The target is the Activator of Hsp90 ATPase homologue 1/2-like C-terminal domain-containing protein from Dermacoccus, or possibly one domain of it: MDKITLTHDVPVPPAAAFYLFVGEIGKWWPPLQTPDPARHAGVVIEARPGGTVSFRIGGEDRAWGEVVSVDLRSSIVFDCWRRGEHRHPSRVSVRFSDSEWGTRVTFEHDGWDDDNAGARARYGDWPLILAEFVAHTRRHARGIRVAARDPRGVA

The starting design is a 66-residue minibinder: PRGLTPEDREEIRYLKQIMEDSRKEVQAIVASGDTSAAAQQRIKNLYTEIKIAHFFINVIRAQAAQ

Predicted complex (target, then binder):
């Protein structure tokens, strides 16, 4: 079963791309790509190991992932069961690296095996979802100067 | 919880400095009376920079509290 890999260049620095992806996911996530679009109220990532990735639906949170690791400004990794694979979670990795004109965002979704193959078949919507993220970054492109600090580098 | 490391504290101090400098620049633009489209865009960017810095402070604190 094939790893899902999507790569986008976005016109903001890596720190801004990380923030826009993680901190503002509820602003750009398309409402039709949720379990109950009529009652959809948000998407939240608690950006720490053990934090939840959830939909907010009708005043309740419905978890669909759990954060495994956060490398500040550089990556977030979370276990994923957005398509019902809670017993055999898949894994999402989002990496943010410098590029000539901003940030290269590398989205990967893997951890597929016989026990979650049925869920794998239902993840064809990531290209549509990430297109909304890319559009969101373009609305913030001009003049952002966030002084990014690489956690692995010396300040 | 591991608590804030010396590196964490230095990073938070740096992020707070970004927020303070950004706020001061917004105040200076407002005080100058410049309402041009370029000035308005600069103010929006400065508020975005404040939001980004605040977000990273919260992430650092959340990781230190795990």

The site includes a largely nonpolar helical patch (A15, A16, F18, Y19, V22, G23) and arginine-rich loops around R48, R73 and R142 to R152. The binder lays its second helix across the patch, while its first helix reaches target R73 and R149. All structures and binding effects here come from computation, not experiment. Each round mutates the baseline, the best design so far.

Round 1 makes F56I+A62S+Q66N. Binder F56 rests against target A15, F18, L72 and R73, while A62 touches target R48 and Q66 touches P49. The combination is computed to be unfavorable and is dropped. I56 keeps only L72 and R73, S62 stays on R48, and N66 leaves P49 and just grazes R48. Thinner packing may be the cost, but no single mutation can be blamed.

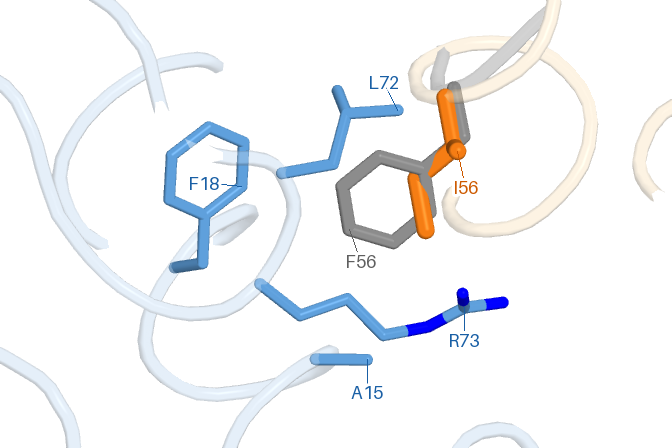
F56I is shown near target A15, F18, L72 and R73, with the old side chain gray, the new one orange and target residues blue. Dashes in these pictures mark polar contacts in a single prediction; a bond that most other predictions lack is treated as absent in the text.

Round 2 changes the same phenylalanine alone, with F56L. Predicted binding is improved, and this becomes the baseline. L56 gives up target A15 but retains F18, L72 and R73. Elsewhere, binder Q63 gains contact with target P49, and N45 loses its hydrogen bond to the R142 backbone. The position evidently needs no aromatic ring, and a smaller side chain may let the helix settle differently.

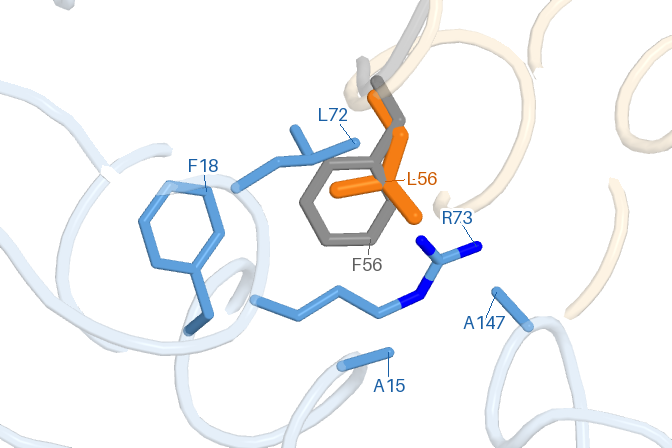
F56L is shown with target A15, F18, L72, R73 and A147.

Round 3 combines Y14E+T48L+L56Q. Binder Y14 lies against target R149, T48 against I144, and L56 against F18, L72 and R73. Predicted affinity increases, so all three mutations are carried forward. E14 forms a salt bridge with R149, L48 spans Y19, H140 and I144, and Q56 hydrogen-bonds to R73 while still touching L72. Binder N45 also regains its bond, and Q63 trades P49 for a bond to the target V70 backbone. Each new side chain plausibly suits its neighbors, with polar groups meeting arginines and leucine covering nonpolar surface, but their shares cannot be separated.

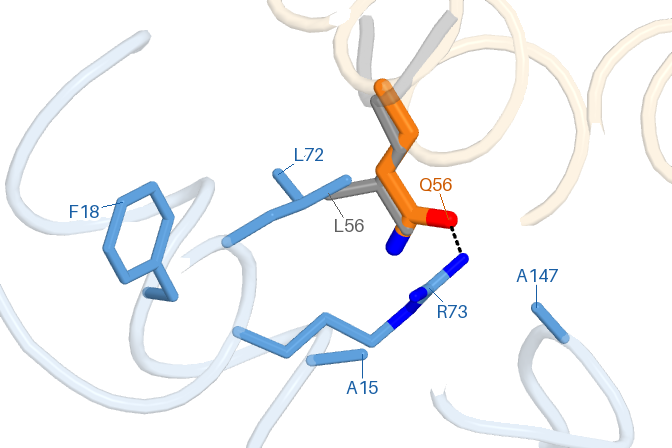
L56Q is shown with target A15, F18, L72, R73 and A147.

Round 4 tries D8E in the first helix, where D8 has no lasting contact with the target. Predicted binding is essentially unchanged, and the baseline stays. E8 has the same charge and, though longer, finds no partner either.

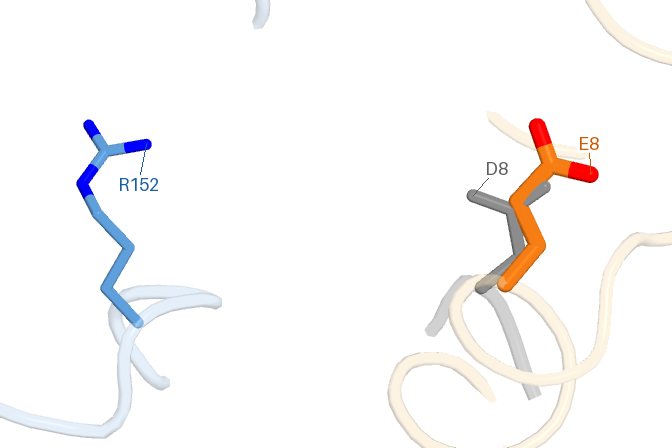
D8E is shown with target R152.

Round 5 makes E10N at another binder position without a stable target contact. The design comes out about level in the prediction and is not kept. N10 also stays clear of the target. A hydrogen bond from binder Q66 to the target P49 backbone disappears at no evident cost.

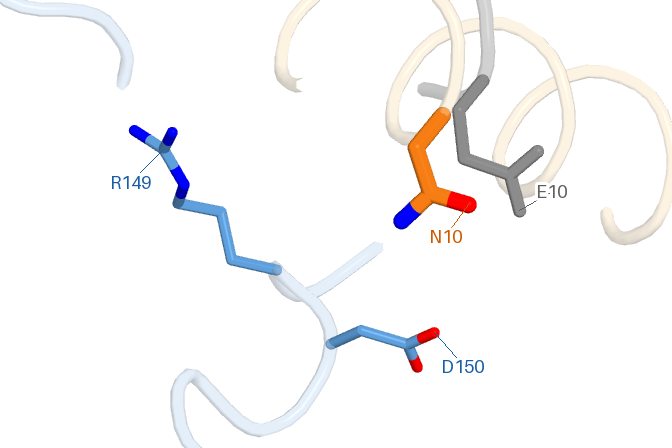
E10N is shown with target R149 and D150.

Round 6 tests K51M. Binder K51 leans on target Y19, with its positive charge close to that of target K27. The predicted effect is negative, so lysine stays. M51 preserves the Y19 contact and removes the like-charge pairing, which would ordinarily seem helpful. The contacts do not explain this result, a reminder that an apparent repulsion is not always worth removing.

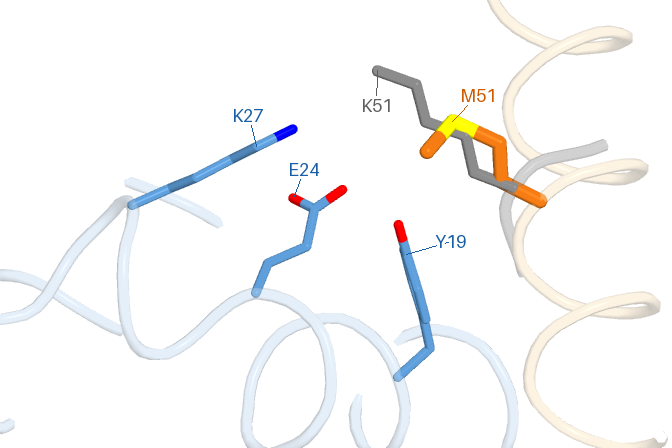
K51M is shown with target Y19, E24 and K27.

Round 7 reverses the charge of the unengaged binder E10 with E10K. Predicted affinity hardly moves, and the baseline holds. K10 makes no lasting contact, although binder E49 and Q66 lose their bonds to the target backbone at R145 and P49. Acidic, neutral and basic residues all fare alike here, probably because the position lies outside the interface.

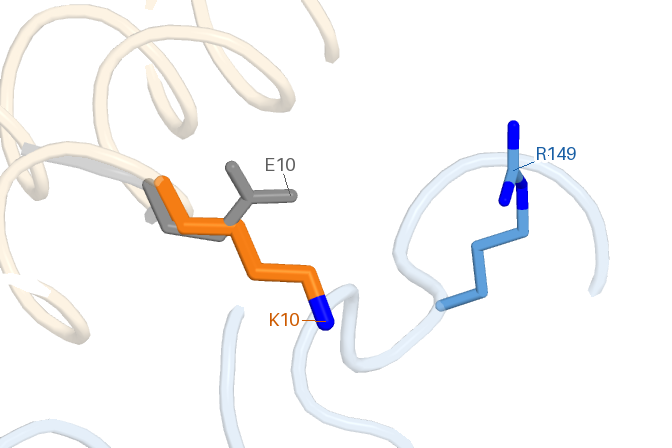
E10K is shown with target R149.

Round 8 introduces L15Y, where binder L15 only brushes target R73. Predicted binding is sharply reduced, and the mutation is discarded. Y15 hydrogen-bonds to R73 and presses on V146, but binder Q56 loses both its bond and its packing with R73. The bulky ring probably disrupts the arrangement around that arginine, so its new contacts come at the expense of better ones.

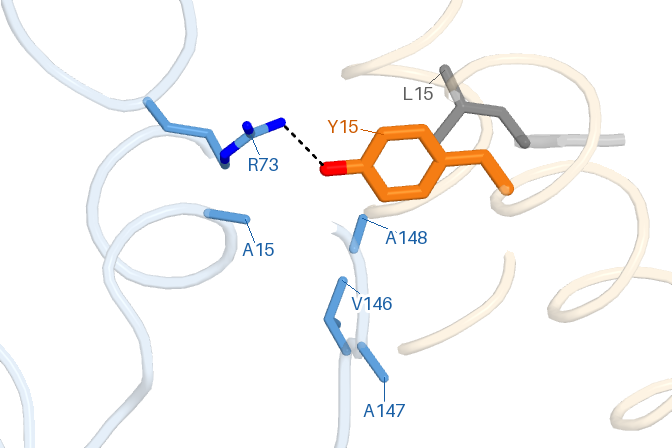
L15Y is shown with target A15, R73, V146, A147 and A148.

Round 9 makes E11Y. Binder E11 forms a salt bridge with target R73 and touches P151. The mutant comes out behind in the prediction, and glutamate is retained. Y11 hydrogen-bonds to R73, but the salt bridge is gone, as is the bond from Q56. A neutral hydroxyl is likely a poor substitute for a carboxylate beside this arginine.

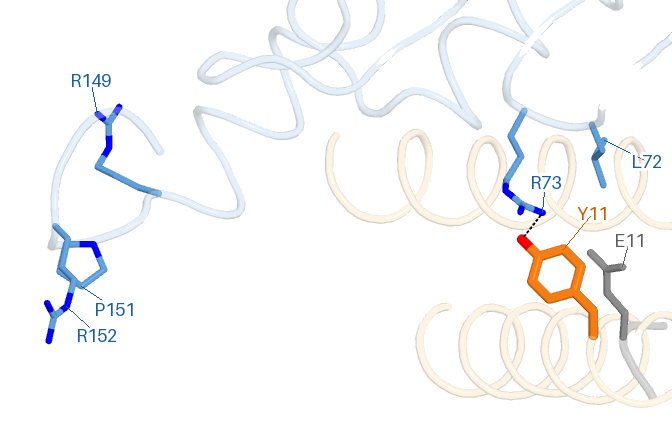
E11Y is shown with target L72, R73, R149, P151 and R152.

Round 10 tries Q63L near the end of the second helix, where Q63 hydrogen-bonds to the backbone of target V70. The change is computed to be favorable and joins the baseline. L63 sits against target P49, while the V70 bond and the bond from Q66 to P49 both vanish. Covering a proline ring may be worth more than polar bonds at the rim, where water competes for them.

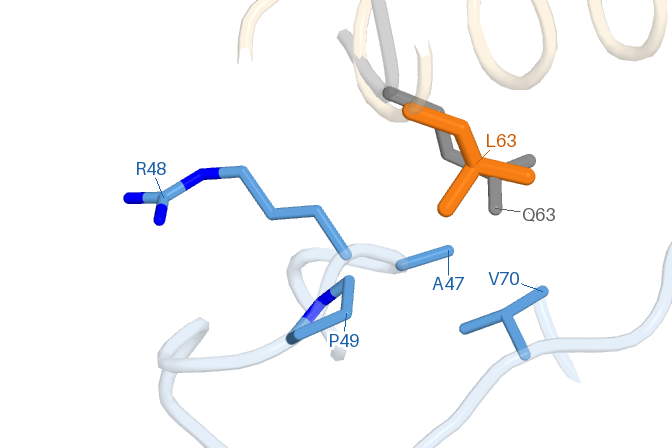
Q63L is shown with target A47, R48, P49 and V70.

Round 11 combines L48V+F55M+Q56R. Binder L48 contacts target Y19 and I144, F55 covers F18, Y19, V22 and G23, and Q56 touches L72 and bonds to R73. Predicted affinity decreases steeply, and none of these is kept. The binder adopts a different pose, with V48 on A15 and A16, M55 on Y19 alone and R56 on L72 alone. Reduced nonpolar bulk and a positive charge beside R73 could both contribute.

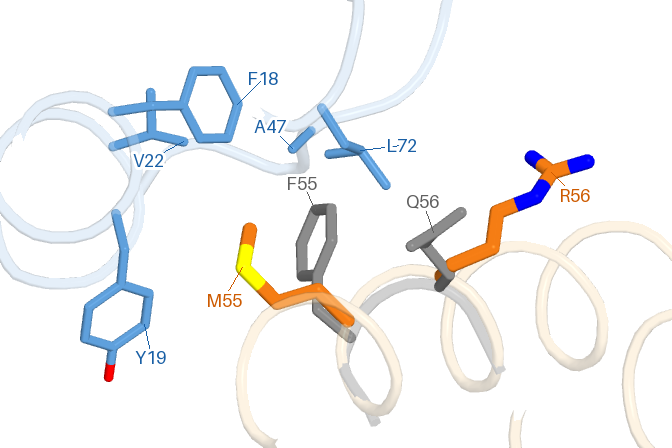
F55M and Q56R are shown with target F18, Y19, V22, A47 and L72, with the old binder laid onto the new pose.

Round 12 makes E14I. In the current baseline, binder E14 only skims target R149 and P151. The predicted effect is neutral, so E14 remains. I14 rests on P151, while binder E49 loses contact with target I144. This suggests that the salt bridge seen in round 3 is not a fixed requirement.

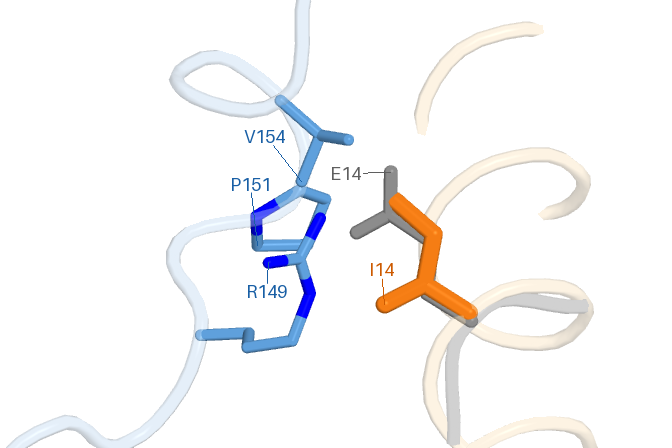
E14I is shown with target R149, P151 and V154.

Round 13 tests E7Y, replacing a binder glutamate in marginal contact with target R152. The prediction shows no real difference, and the baseline stands. Y7 finds no stable partner, probably because it lies too far out to use its ring.

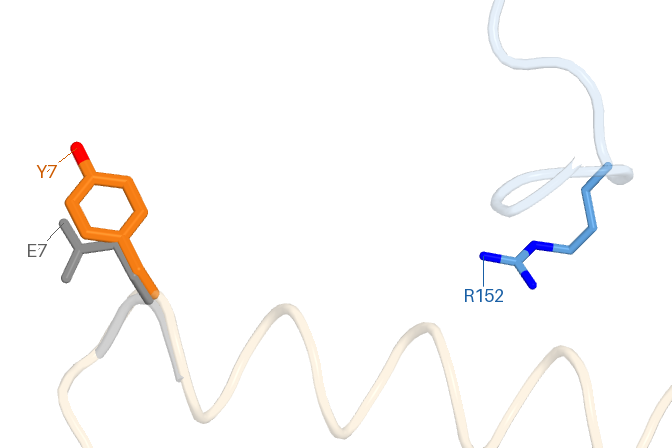
E7Y is shown with target R152.

Round 14 makes N45D+H54W+F55H. Binder N45 bonds to the target R142 backbone and touches I144, H54 has no regular contact, and F55 covers F18, Y19, V22 and G23. Predicted binding is reduced, and the set is dropped. D45 loses the bond and lies against G143, W54 stays unengaged, and H55 meets the same residues as phenylalanine did. The lost bond or a more polar ring on the nonpolar patch may be responsible, though neither is tested alone.

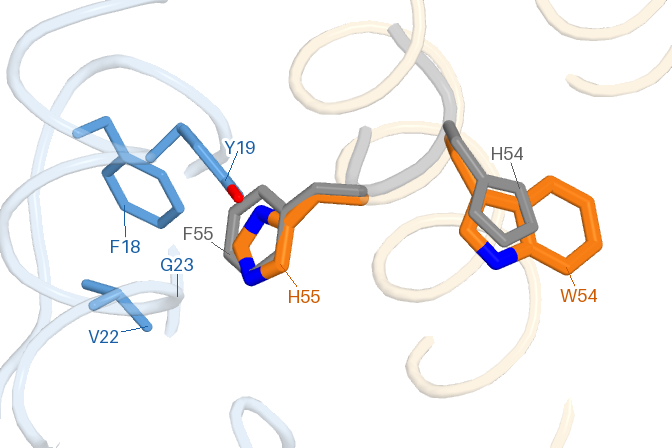
F55H and H54W are shown with target F18, Y19, V22 and G23.

Round 15 lengthens that same asparagine, the partner of target R142 and I144, with N45Q. Predicted binding stays about the same, and N45 is retained. Q45 keeps the backbone bond but not the I144 contact, so either amide appears to serve.

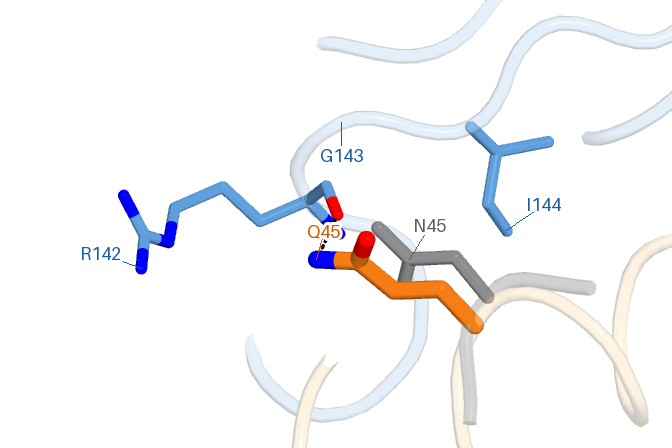
N45Q is shown with target R142, G143 and I144.

Round 16 makes Q56K, changing the binder residue that touches target L72 and bonds to R73. The mutant comes out far behind in the prediction and is set aside. K56 keeps only L72, and the salt bridge from binder E11 to R73 is lost too. The lysine probably repels R73, unsettling both partnerships, which also fits the result with R56 in round 11.

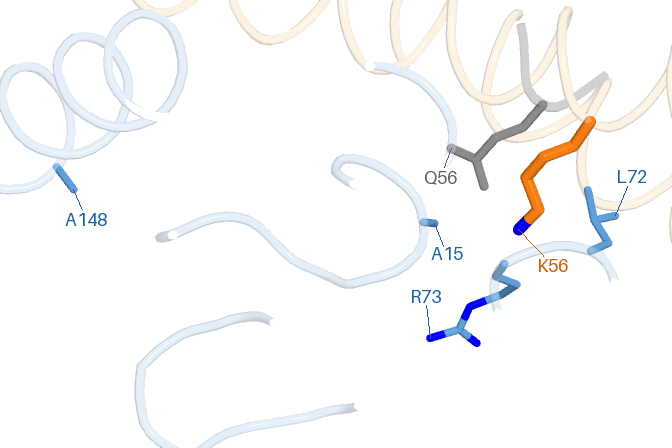
Q56K is shown with target A15, L72, R73 and A148.

The best design is the one from round 10, carrying Y14E+T48L+F56Q+Q63L relative to the start. Its predicted binding is much improved, and its interface is modelled with confidence.

Its sequence is: PRGLTPEDREEIRELKQIMEDSRKEVQAIVASGDTSAAAQQRIKNLYLEIKIAHFQINVIRALAAQ

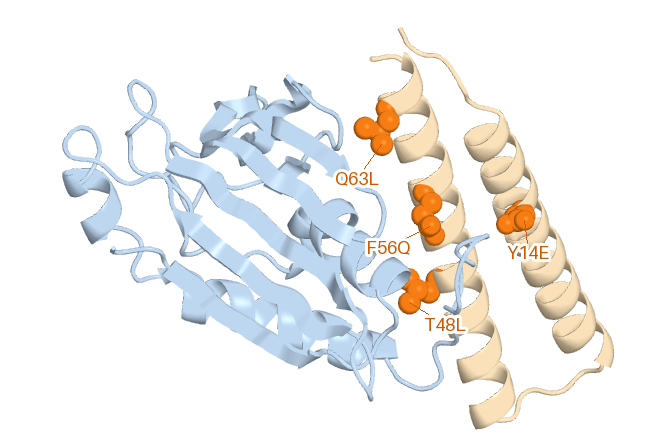
The whole final complex is shown with the target pale blue, the binder pale orange and the side chains that differ from the start as orange spheres.

For this target, the predictions favor a nonpolar face on the binder's second helix. L48 covers target Y19 and I144, I52 covers A15, A16 and Y19, and F55 spreads from F18 to G23. Farther along, V59 and I60 meet target L72, and L63 meets P49. Of these, only leucine at 63 is supported by a single mutation: the evidence at 48 and 55 comes from combinations, and 52, 59 and 60 are untested.

Around target R73, the predictions favor glutamate at binder position 11 and an uncharged residue at 56, where leucine beats phenylalanine and glutamine belongs to the best design. An amide at 45 suits the target R142 backbone, while binder positions 7, 8, 10 and 14 tolerate the single changes tried. The predictions argue against a positive charge at 56, tyrosine at 11 or 15, and methionine in place of K51.